The target is a DUF2750 domain-containing protein from Gammaproteobacteria, possibly a single domain of the full protein. Its binding site combines helices, strands and the loops beside them.

Target sequence: MSITSKTDEEIIAIAQPMIDAVVNASNRQDWAAFCAYQTDEEAQDPNNKEHVLKLWQENEFFTSLSLDREILAVLRNNEVAQIVWKQTSDVVPGERLARYFIKEIDQQIKEIGFLIN

The starting design is a 77-residue minibinder: MAEEILEKLEKYLDEMQELSPSPKLIIKKVRNIPPSKYSDEIEETLEKIDEVLSEPNPDDQRIFNLIFELDDLIEKQ

Predicted complex (target, then binder):
């Protein structure tokens, strides 16, 4: 059963623990925990790891992410579910738009995108 | 032409401060396909990406939908 056929509440219930894990991992700068839900291809790509490590080194926002979030929407397209929320930092002022993309791959729910702008 | 579109898309994604580079991985996959072997659907999708990126305020949601559509098309080829 595709993730996109589930209700908003069901999708959020699946995604929230995943989002909690990746946000906590980002705050700890823990790559192994951070990539835990990514596809093997993404998790094993050295460019992916290097990019994220550089982002943590250069941008305080991404290592001080608030664990409180206001979910704004659940969107569905091309068998991909997208969870959208306002992301804030405990240190850096301002609100940014966060997007988390999940898809069922080989009977597992995987992260296929996480963006904050 | 295709490489120009992919460079624009990559720059656009760089400005989003990504934490997960799945969209950039898809760009890498497209770069590995010779342009002479693009399906019509891949070419159409790249052209749509270029059109959206050429707008003054590109629609982020439209870009992501097209990127994931492109990934599906690559997997079918």
């Amino acid at each position: 059963m595709s993730i996109t056929s589930k209700t908003d509440e069901e999708i959020i219930a699946i995604a929230q623990p995943m989002i909690d894990a990746v946000v906590n991992a980002s705050n700890r700068q823990d790559w192994a925990a951070f990539c835990a839900y990514q596809t093997d291809e993404e998790a094993q790509d050295p460019n992916n790891k290097e990019h994220v490590l550089k982002l943590w080194q250069e941008n305080e926002f991404f290592t001080s992410l608030s664990l409180d979030r206001e979910i704004l929407a659940v969107l569905r397209n091309n068998e991909v579910a997208q969870i959208v929320w306002k992301q804030t930092s405990d240190v850096v002022p301002g609100e940014r738009l966060a997007r988390y993309f999940i898809k069922e791959i080989d009977q597992q729910i995987k992260e296929i995108g996480f963006l904050i702008n | 032409m295709a490489e120009e579109i992919l460079e624009k898309l990559e720059k656009y994604l760089d400005e989003m401060q990504e934490l997960s580079p799945s969209p950039k991985l898809i760009i890498k996959k497209v770069r590995n396909i010779p342009p002479s072997k693009y399906s019509d659907e891949i070419e159409e999708t790249l052209e749509k990406i270029d059109e959206v990126l050429s707008e003054p305020n590109p629609d982020d949601q439209r870009i992501f939908n097209l990127i994931f559509e492109l990934d599906d098309l690559i997997e079918k080829q």

All structures and outcomes here are computed, and none is measured. Each round alters the incumbent, the best design so far. Substituted residues always belong to the binder, and their contact partners to the target.

## Round 1

What comes of isoleucine in place of Gln17, phenylalanine in place of Lys24 and tyrosine in place of Phe68?

Result: The design ranks about level, and the start remains the incumbent. Loop position 17 gives up contact with target Phe62 and a hydrogen bond to Arg96. Tyr68, in helix 4, keeps the old ring's packing and adds a hydrogen bond to the Ile112 backbone, so gains may offset losses. Position 24 has no lasting partner.

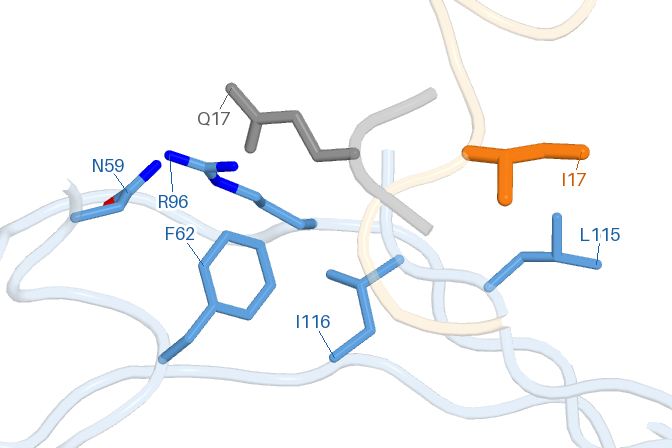
Isoleucine in place of Gln17 near target Phe62, Arg96 and Leu115, with the old side chain gray, the new one orange and target residues blue. Only one of the repeated predictions is pictured each time, with dashes for its possible hydrogen bonds; the text counts only contacts that most of the models share.

## Round 2

How does the binder fare with isoleucine in place of Gln17, glycine in place of Pro21, arginine in place of Lys28 and glutamate in place of Lys37?

Result: It ranks higher and becomes the incumbent. This time Ile17 lies against the target's nonpolar Leu55 and Phe62 and pairs its backbone with Ile116. In helix 2, Gly21 trades contact with Asn48 for a backbone hydrogen bond to Glu42, and Arg28 forms a salt bridge with Asp45, which lysine only grazed. Glu37 stays clear. The credit cannot be divided.

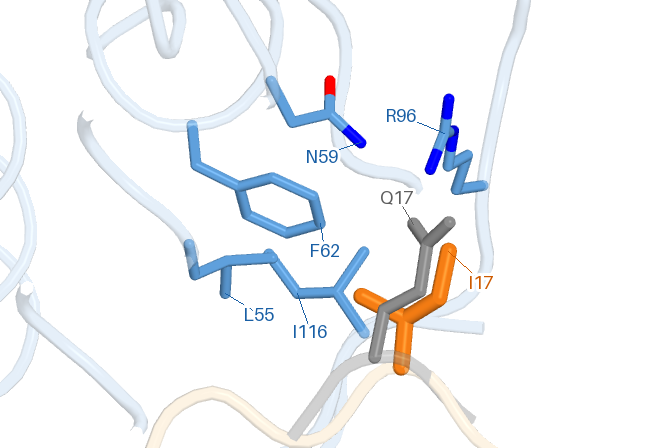
Isoleucine in place of Gln17, with target Leu55, Phe62 and Ile116.

## Round 3

What follows from lysine in place of Leu19, asparagine in place of Gln61, histidine in place of Phe64 and leucine in place of Glu69?

Result: The design ranks far lower and is dropped. No reliable complex emerges, so only the old contacts offer clues. The loop's Leu19 sits among target Phe34, Leu55, Phe62, Phe114 and Ile116, a greasy pocket probably hostile to charge. In helix 4, Gln61's hydrogen bonds to Gln82 and Arg99 and Phe64's packing against Phe101 and Leu115 are also at stake.

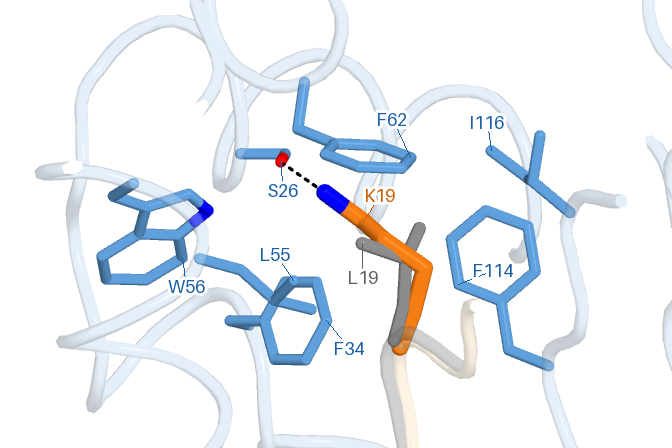
Lysine in place of Leu19, with target Phe34, Leu55, Phe62 and Phe114.

## Round 4

What is the effect of glutamate in place of Ser20, phenylalanine in place of Leu25 and glycine in place of Asp60?

Result: These are expected to hurt, and the incumbent stays. The binder's placement becomes uncertain. Ser20 hydrogen-bonds to target Gln38 and Glu111, so a glutamate there may meet repulsion. A ring might also fit poorly where Leu25 rests against Glu41 and Glu42. Asp60 has little contact to lose.

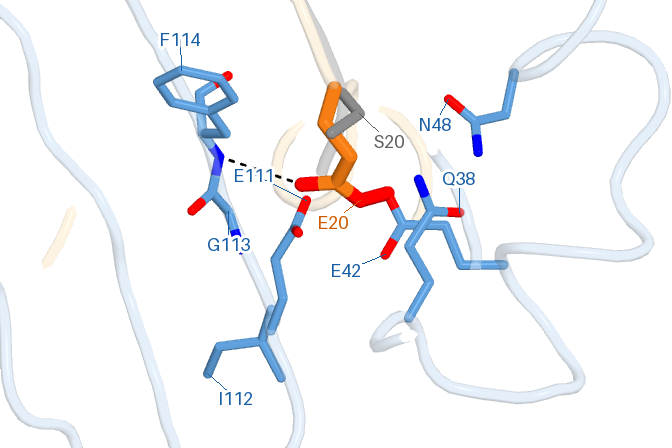
Glutamate in place of Ser20, with target Gln38, Glu111 and Phe114.

## Round 5

What happens with lysine in place of Leu19, lysine in place of Ser22 and glutamine in place of Glu69?

Result: Binding is predicted to weaken, and none is kept. Again the complex cannot be modelled with confidence. Lysine at the nonpolar pocket is a shared suspect with round 3, though a long chain could also crowd the spot where Ser22 meets target Glu42 and Ile112.

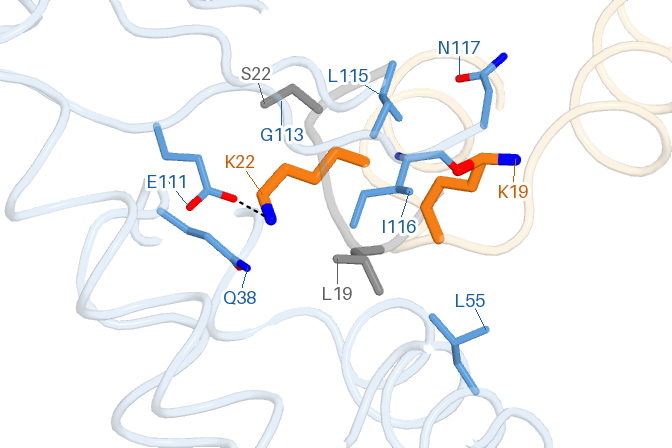
Lysine in place of both Leu19 and Ser22, with target Leu55, Glu111 and Ile116.

## Round 6

How do proline in place of Gly21 and tryptophan in place of Phe64 compare with the incumbent?

Result: The pair is inferior by the score and is set aside. Proline regains contact with target Asn48 but, having no backbone NH, cannot donate a hydrogen bond to Glu42. The binder's Ser22 also loses its backbone pairing with Ile112. Trp64 finds only the same partners, Phe101 and Leu115, so its extra bulk seems to buy nothing.

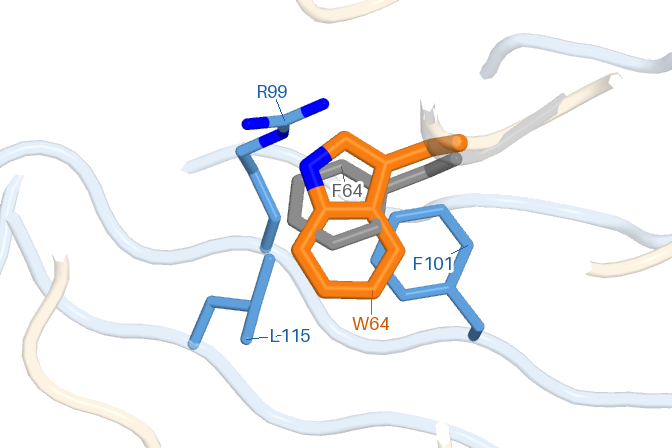
Tryptophan in place of Phe64, with target Arg99, Phe101 and Leu115.

## Round 7

What do asparagine in place of Ile17 and tyrosine in place of Asp60 bring?

Result: They are predicted to diminish binding, so the incumbent holds. Asn17 loses the packing against target Leu55 and Phe62 and the backbone bond to Ile116. Tyr60 gains contact with Arg99, Phe101 and Leu115, which apparently does not make up for a loosened loop.

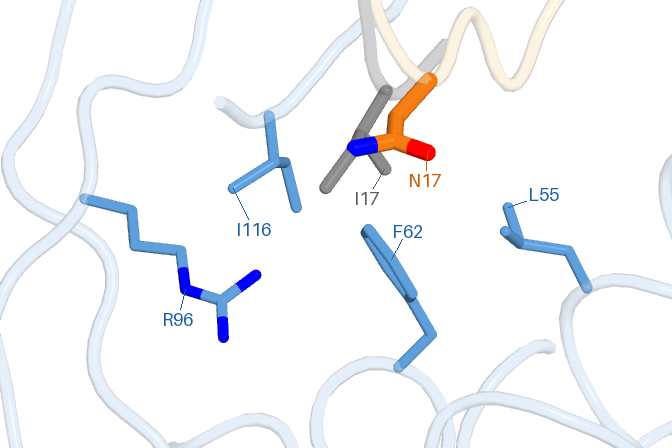
Asparagine in place of Ile17, with target Leu55, Phe62 and Ile116.

## Round 8

Where do glutamine in place of Met16, glycine in place of Ser20 and glycine in place of Ser22 leave the design?

Result: It is predicted to bind more tightly and takes over as incumbent. The contacts do not readily explain why. Position 20 loses its hydrogen bonds, Gly22 retains only a backbone bond to target Glu42, and Gln16 stays peripheral. The loop shifts, with the binder's Ile17 moving to Leu115 and its Glu18 forming a salt bridge with Arg96. Glycine may permit a more comfortable backbone shape.

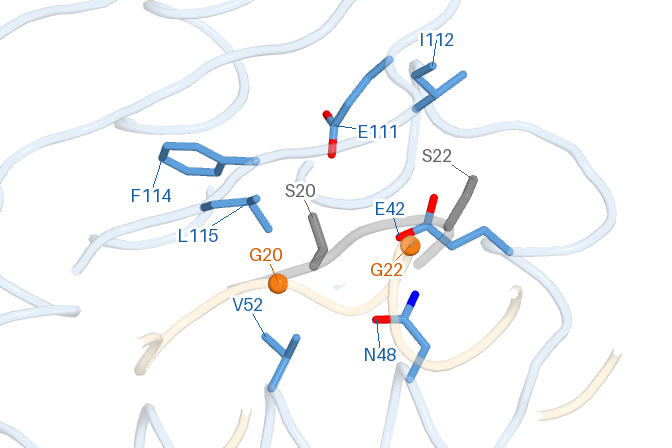
Glycine in place of both Ser20 and Ser22, with target Glu42, Glu111 and Phe114.

## Round 9

What changes with leucine in place of Glu18 and alanine in place of Glu51?

Result: The design is superior by the score, and both are carried forward. Position 18 gives up target Arg96, Phe62 and Ile116 for a backbone hydrogen bond to His51. The binder's Ile17 returns to Leu55 and Phe62, and its Gln16 bonds to Asn117. This reseating of the loop may be the benefit, although Ala51, away from the interface in helix 3, could contribute.

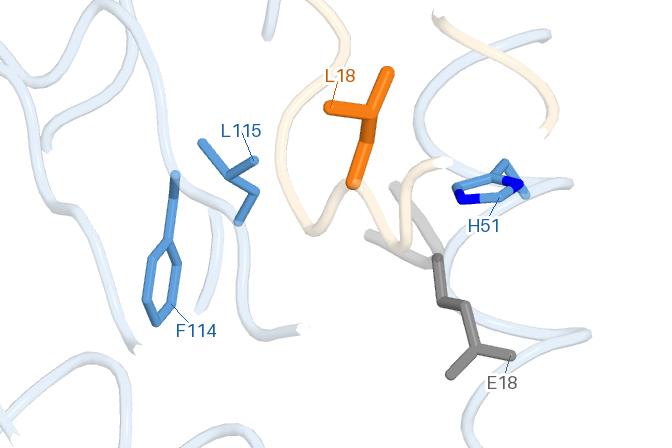
Leucine in place of Glu18, the old binder laid onto the new pose, with target His51, Phe114 and Leu115.

## Round 10

What comes of methionine in place of Lys29 and leucine in place of Phe68?

Result: Predicted binding falls sharply, and both are discarded. No trustworthy binding arrangement is found. Methionine cannot reproduce Lys29's salt bridge with target Glu41, and leucine lacks the flat ring that Phe68 lays against Phe101 and Ile112. Either loss could matter.

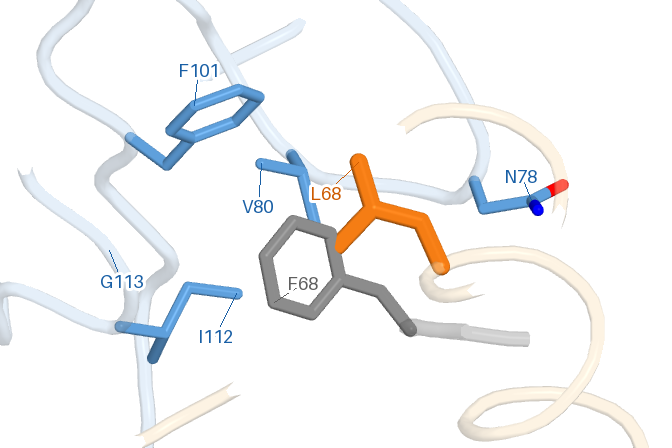
Leucine in place of Phe68, with target Val80, Phe101 and Ile112.

## Round 11

How does the design respond to tyrosine in place of Ile17, tyrosine in place of Leu19, glutamine in place of Arg28 and histidine in place of Lys29?

Result: It ranks far lower, leaving the incumbent unchanged. Tyr17 loses target Leu55, Phe62 and its backbone bonds. Tyr19 stays in the pocket and hydrogen-bonds to Ser26, but may be too large there. Neutral Gln28 releases Asp45, while His29 holds Glu41 by a hydrogen bond instead of a salt bridge. No single cause is isolated.

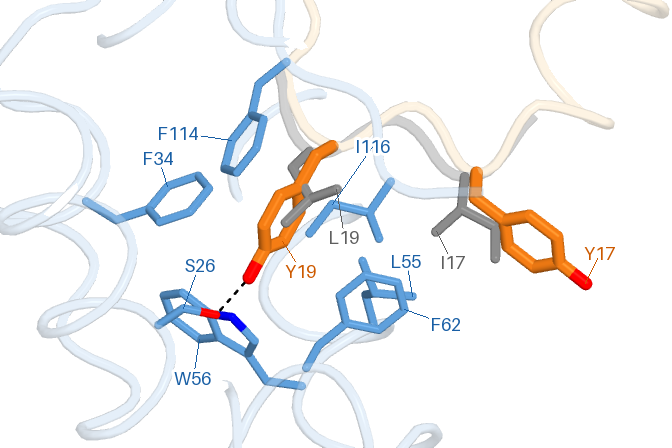
Tyrosine in place of both Leu19 and Ile17, with target Ser26, Phe34, Leu55 and Phe62.

## Round 12

What about threonine in place of Ile17, valine in place of Ile26 and glutamate in place of Val52?

Result: Predicted binding is essentially unchanged, and the incumbent stays. Thr17 loses target Leu55 but keeps Phe62 and the backbone bonds to Ile116 and Asn117. Threonine branches close to the backbone as isoleucine does, which may preserve the loop's extended shape. The other two positions lie off the interface.

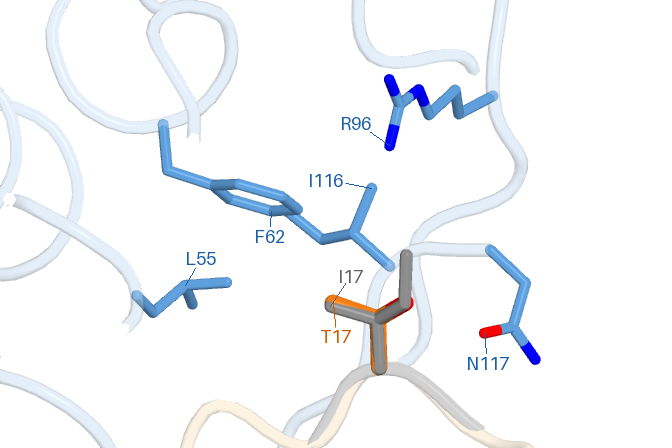
Threonine in place of Ile17, with target Phe62, Ile116 and Asn117.

## Round 13

What follows from asparagine in place of Leu18 and methionine in place of Leu19?

Result: The pair is expected to hurt badly and is not retained. Asn18 keeps the backbone bond to target His51 and picks up Leu115, while Met19 keeps the pocket contacts apart from Leu115. So little change hardly explains the drop, though flexible methionine may fit less snugly than leucine.

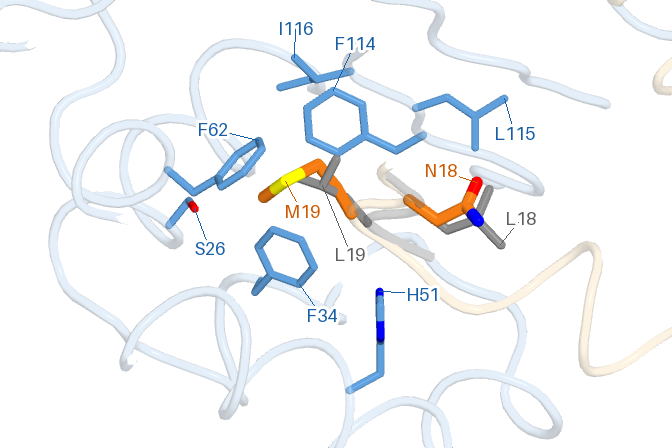
Methionine in place of Leu19 and asparagine in place of Leu18, with target Phe34, His51, Phe62 and Leu115.

## Round 14

How do tyrosine in place of Leu18 and leucine in place of Phe64 fare?

Result: The design is far inferior by the score and is dropped. Tyr18 keeps its bond to target His51 and adds Leu115, which the binder's Leu19 loses. The bond from Ile17 to target Asn117 also goes. Leu64 still meets Phe101 and Leu115, but perhaps covers them less fully than a ring.

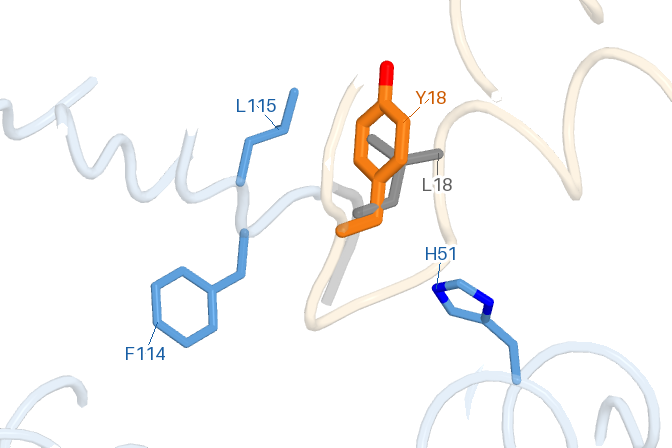
Tyrosine in place of Leu18, with target His51, Phe114 and Leu115.

## Round 15

What happens with leucine in place of Ile17, glutamate in place of Phe64, lysine in place of Glu69 and serine in place of Asp72?

Result: Much weaker binding is predicted, and the incumbent stands. The model offers no dependable placement. Glu64 would bring a charge to the target's nonpolar Phe101 and Leu115. Also at risk are Glu69's hydrogen bonds to Asn77 and Asn78, Asp72's salt bridge with Lys103 and the loop's fit at position 17.

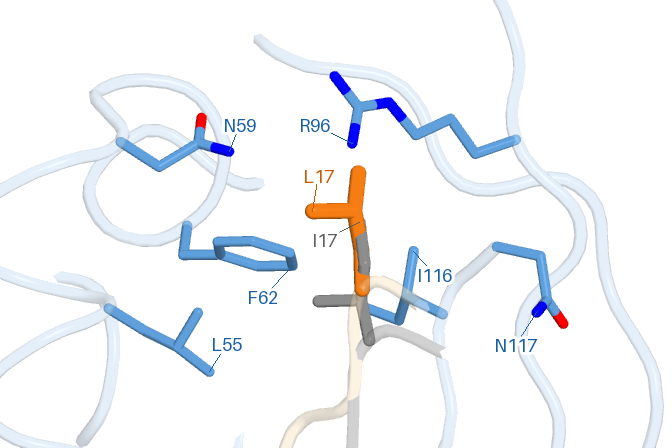
Leucine in place of Ile17, with target Leu55, Phe62 and Ile116.

## Round 16

What is the effect of serine in place of Glu15 and alanine in place of Leu73?

Result: They are predicted to boost binding, giving a new incumbent. Neither position, in helices 1 and 4 respectively, engages the target steadily before or after, so contacts leave the gain unexplained.

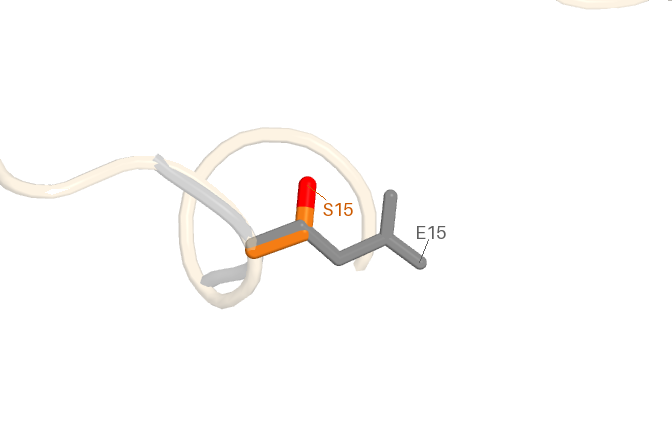
Serine in place of Glu15, with no target residue near enough to draw.

## Round 17

What do serine in place of Asn65 and proline in place of Glu69 do?

Result: The design ranks lower, and neither is adopted. The shorter Ser65 scarcely reaches target Asn77, which Asn65 rested against. Pro69 touches Asn78 but forfeits the hydrogen bonds to both asparagines, and proline may also strain helix 4.

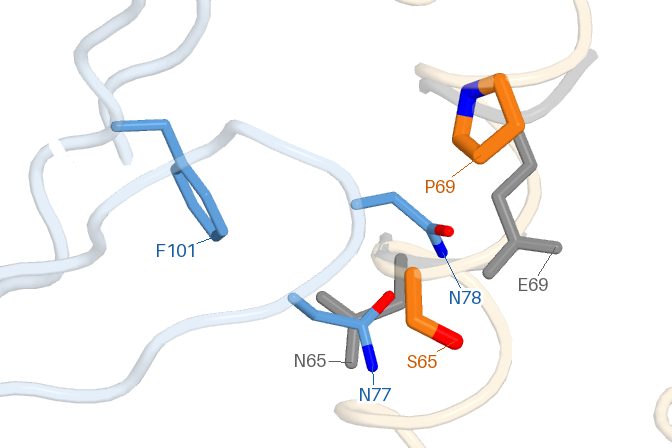
Serine in place of Asn65 and proline in place of Glu69, with target Asn77 and Asn78.

## Round 18

What comes of histidine in place of Lys29, lysine in place of Asp40 and threonine in place of Glu43?

Result: The set is expected to help and joins the incumbent. His29 exchanges the salt bridge with target Glu41 for a hydrogen bond, as in round 11, so that round's drop probably owes more to its other substitutions. Positions 40 and 43, in helix 3, have no steady partner, though shedding negative charge might suit the acidic target.

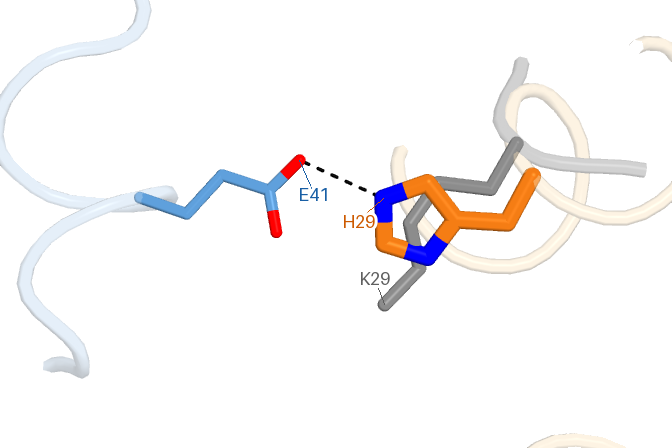
Histidine in place of Lys29, with target Glu41.

## Round 19

How does the binder fare with histidine in place of Gln16, tryptophan in place of Ile17 and glutamate in place of Leu25?

Result: It ranks far lower, and all three are dropped. His16 loses the hydrogen bond to target Asn117. Trp17 reaches Leu55, Asn59 and Phe62 but gives up the backbone bonds to Ile116 and Asn117. Glu25 bonds to Thr39 yet sits close to Glu41 and Glu42, where repulsion is likely.

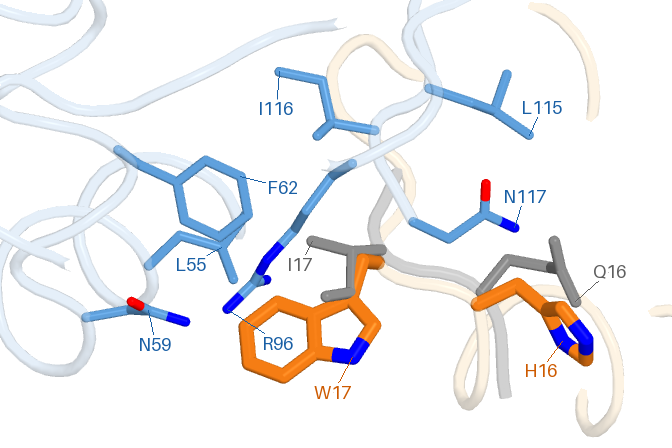
Tryptophan in place of Ile17 and histidine in place of Gln16, with target Leu55, Phe62, Ile116 and Asn117.

## What the target wants

The best design is the incumbent from round 18, which also carries the substitutions of rounds 2, 8, 9 and 16. It ranks far higher than the start, and its interface is predicted with confidence.

Final sequence: MAEEILEKLEKYLDSQILLGGGPKLIIRHVRNIPPSEYSKEITETLEKIDAVLSEPNPDDQRIFNLIFELDDAIEKQ

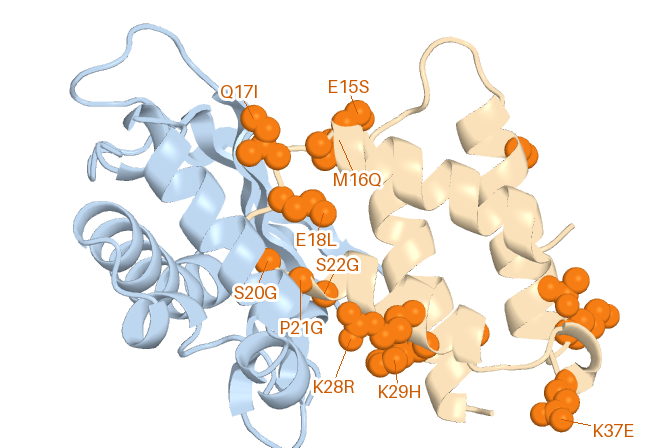
The whole final complex, with the target pale blue, the binder pale orange and side chains that differ from the start as orange spheres.

Because substitutions came in groups, preferences at single positions are inferences. The predictions favor a binder loop that pairs its backbone with target Phe114 and Ile116 and places Leu19 in the pocket of Phe34, Leu55 and Phe62. Position 17 appears to suit a compact, branched side chain, isoleucine or threonine. The best design follows this with leucine at 18 and glycines at 20 to 22.

In helix 2, the predictions favor uncharged Leu25 beside target Glu41 and Glu42, Arg28 facing Asp45, and a hydrogen-bond donor at 29 for Glu41. In helix 4, they favor phenylalanine at 64 and an aromatic ring at 68 around target Phe101. These are flanked by polar Gln61, Asn65, Glu69 and Asp72, which meet the target's Gln82, Arg99, Asn77, Asn78 and Lys103.

Designs rank lower when they include any replacement tried for Leu19 or Phe64, a bulky ring at 17, glutamate at 20 or 25 near the target's acidic residues, or proline at 69.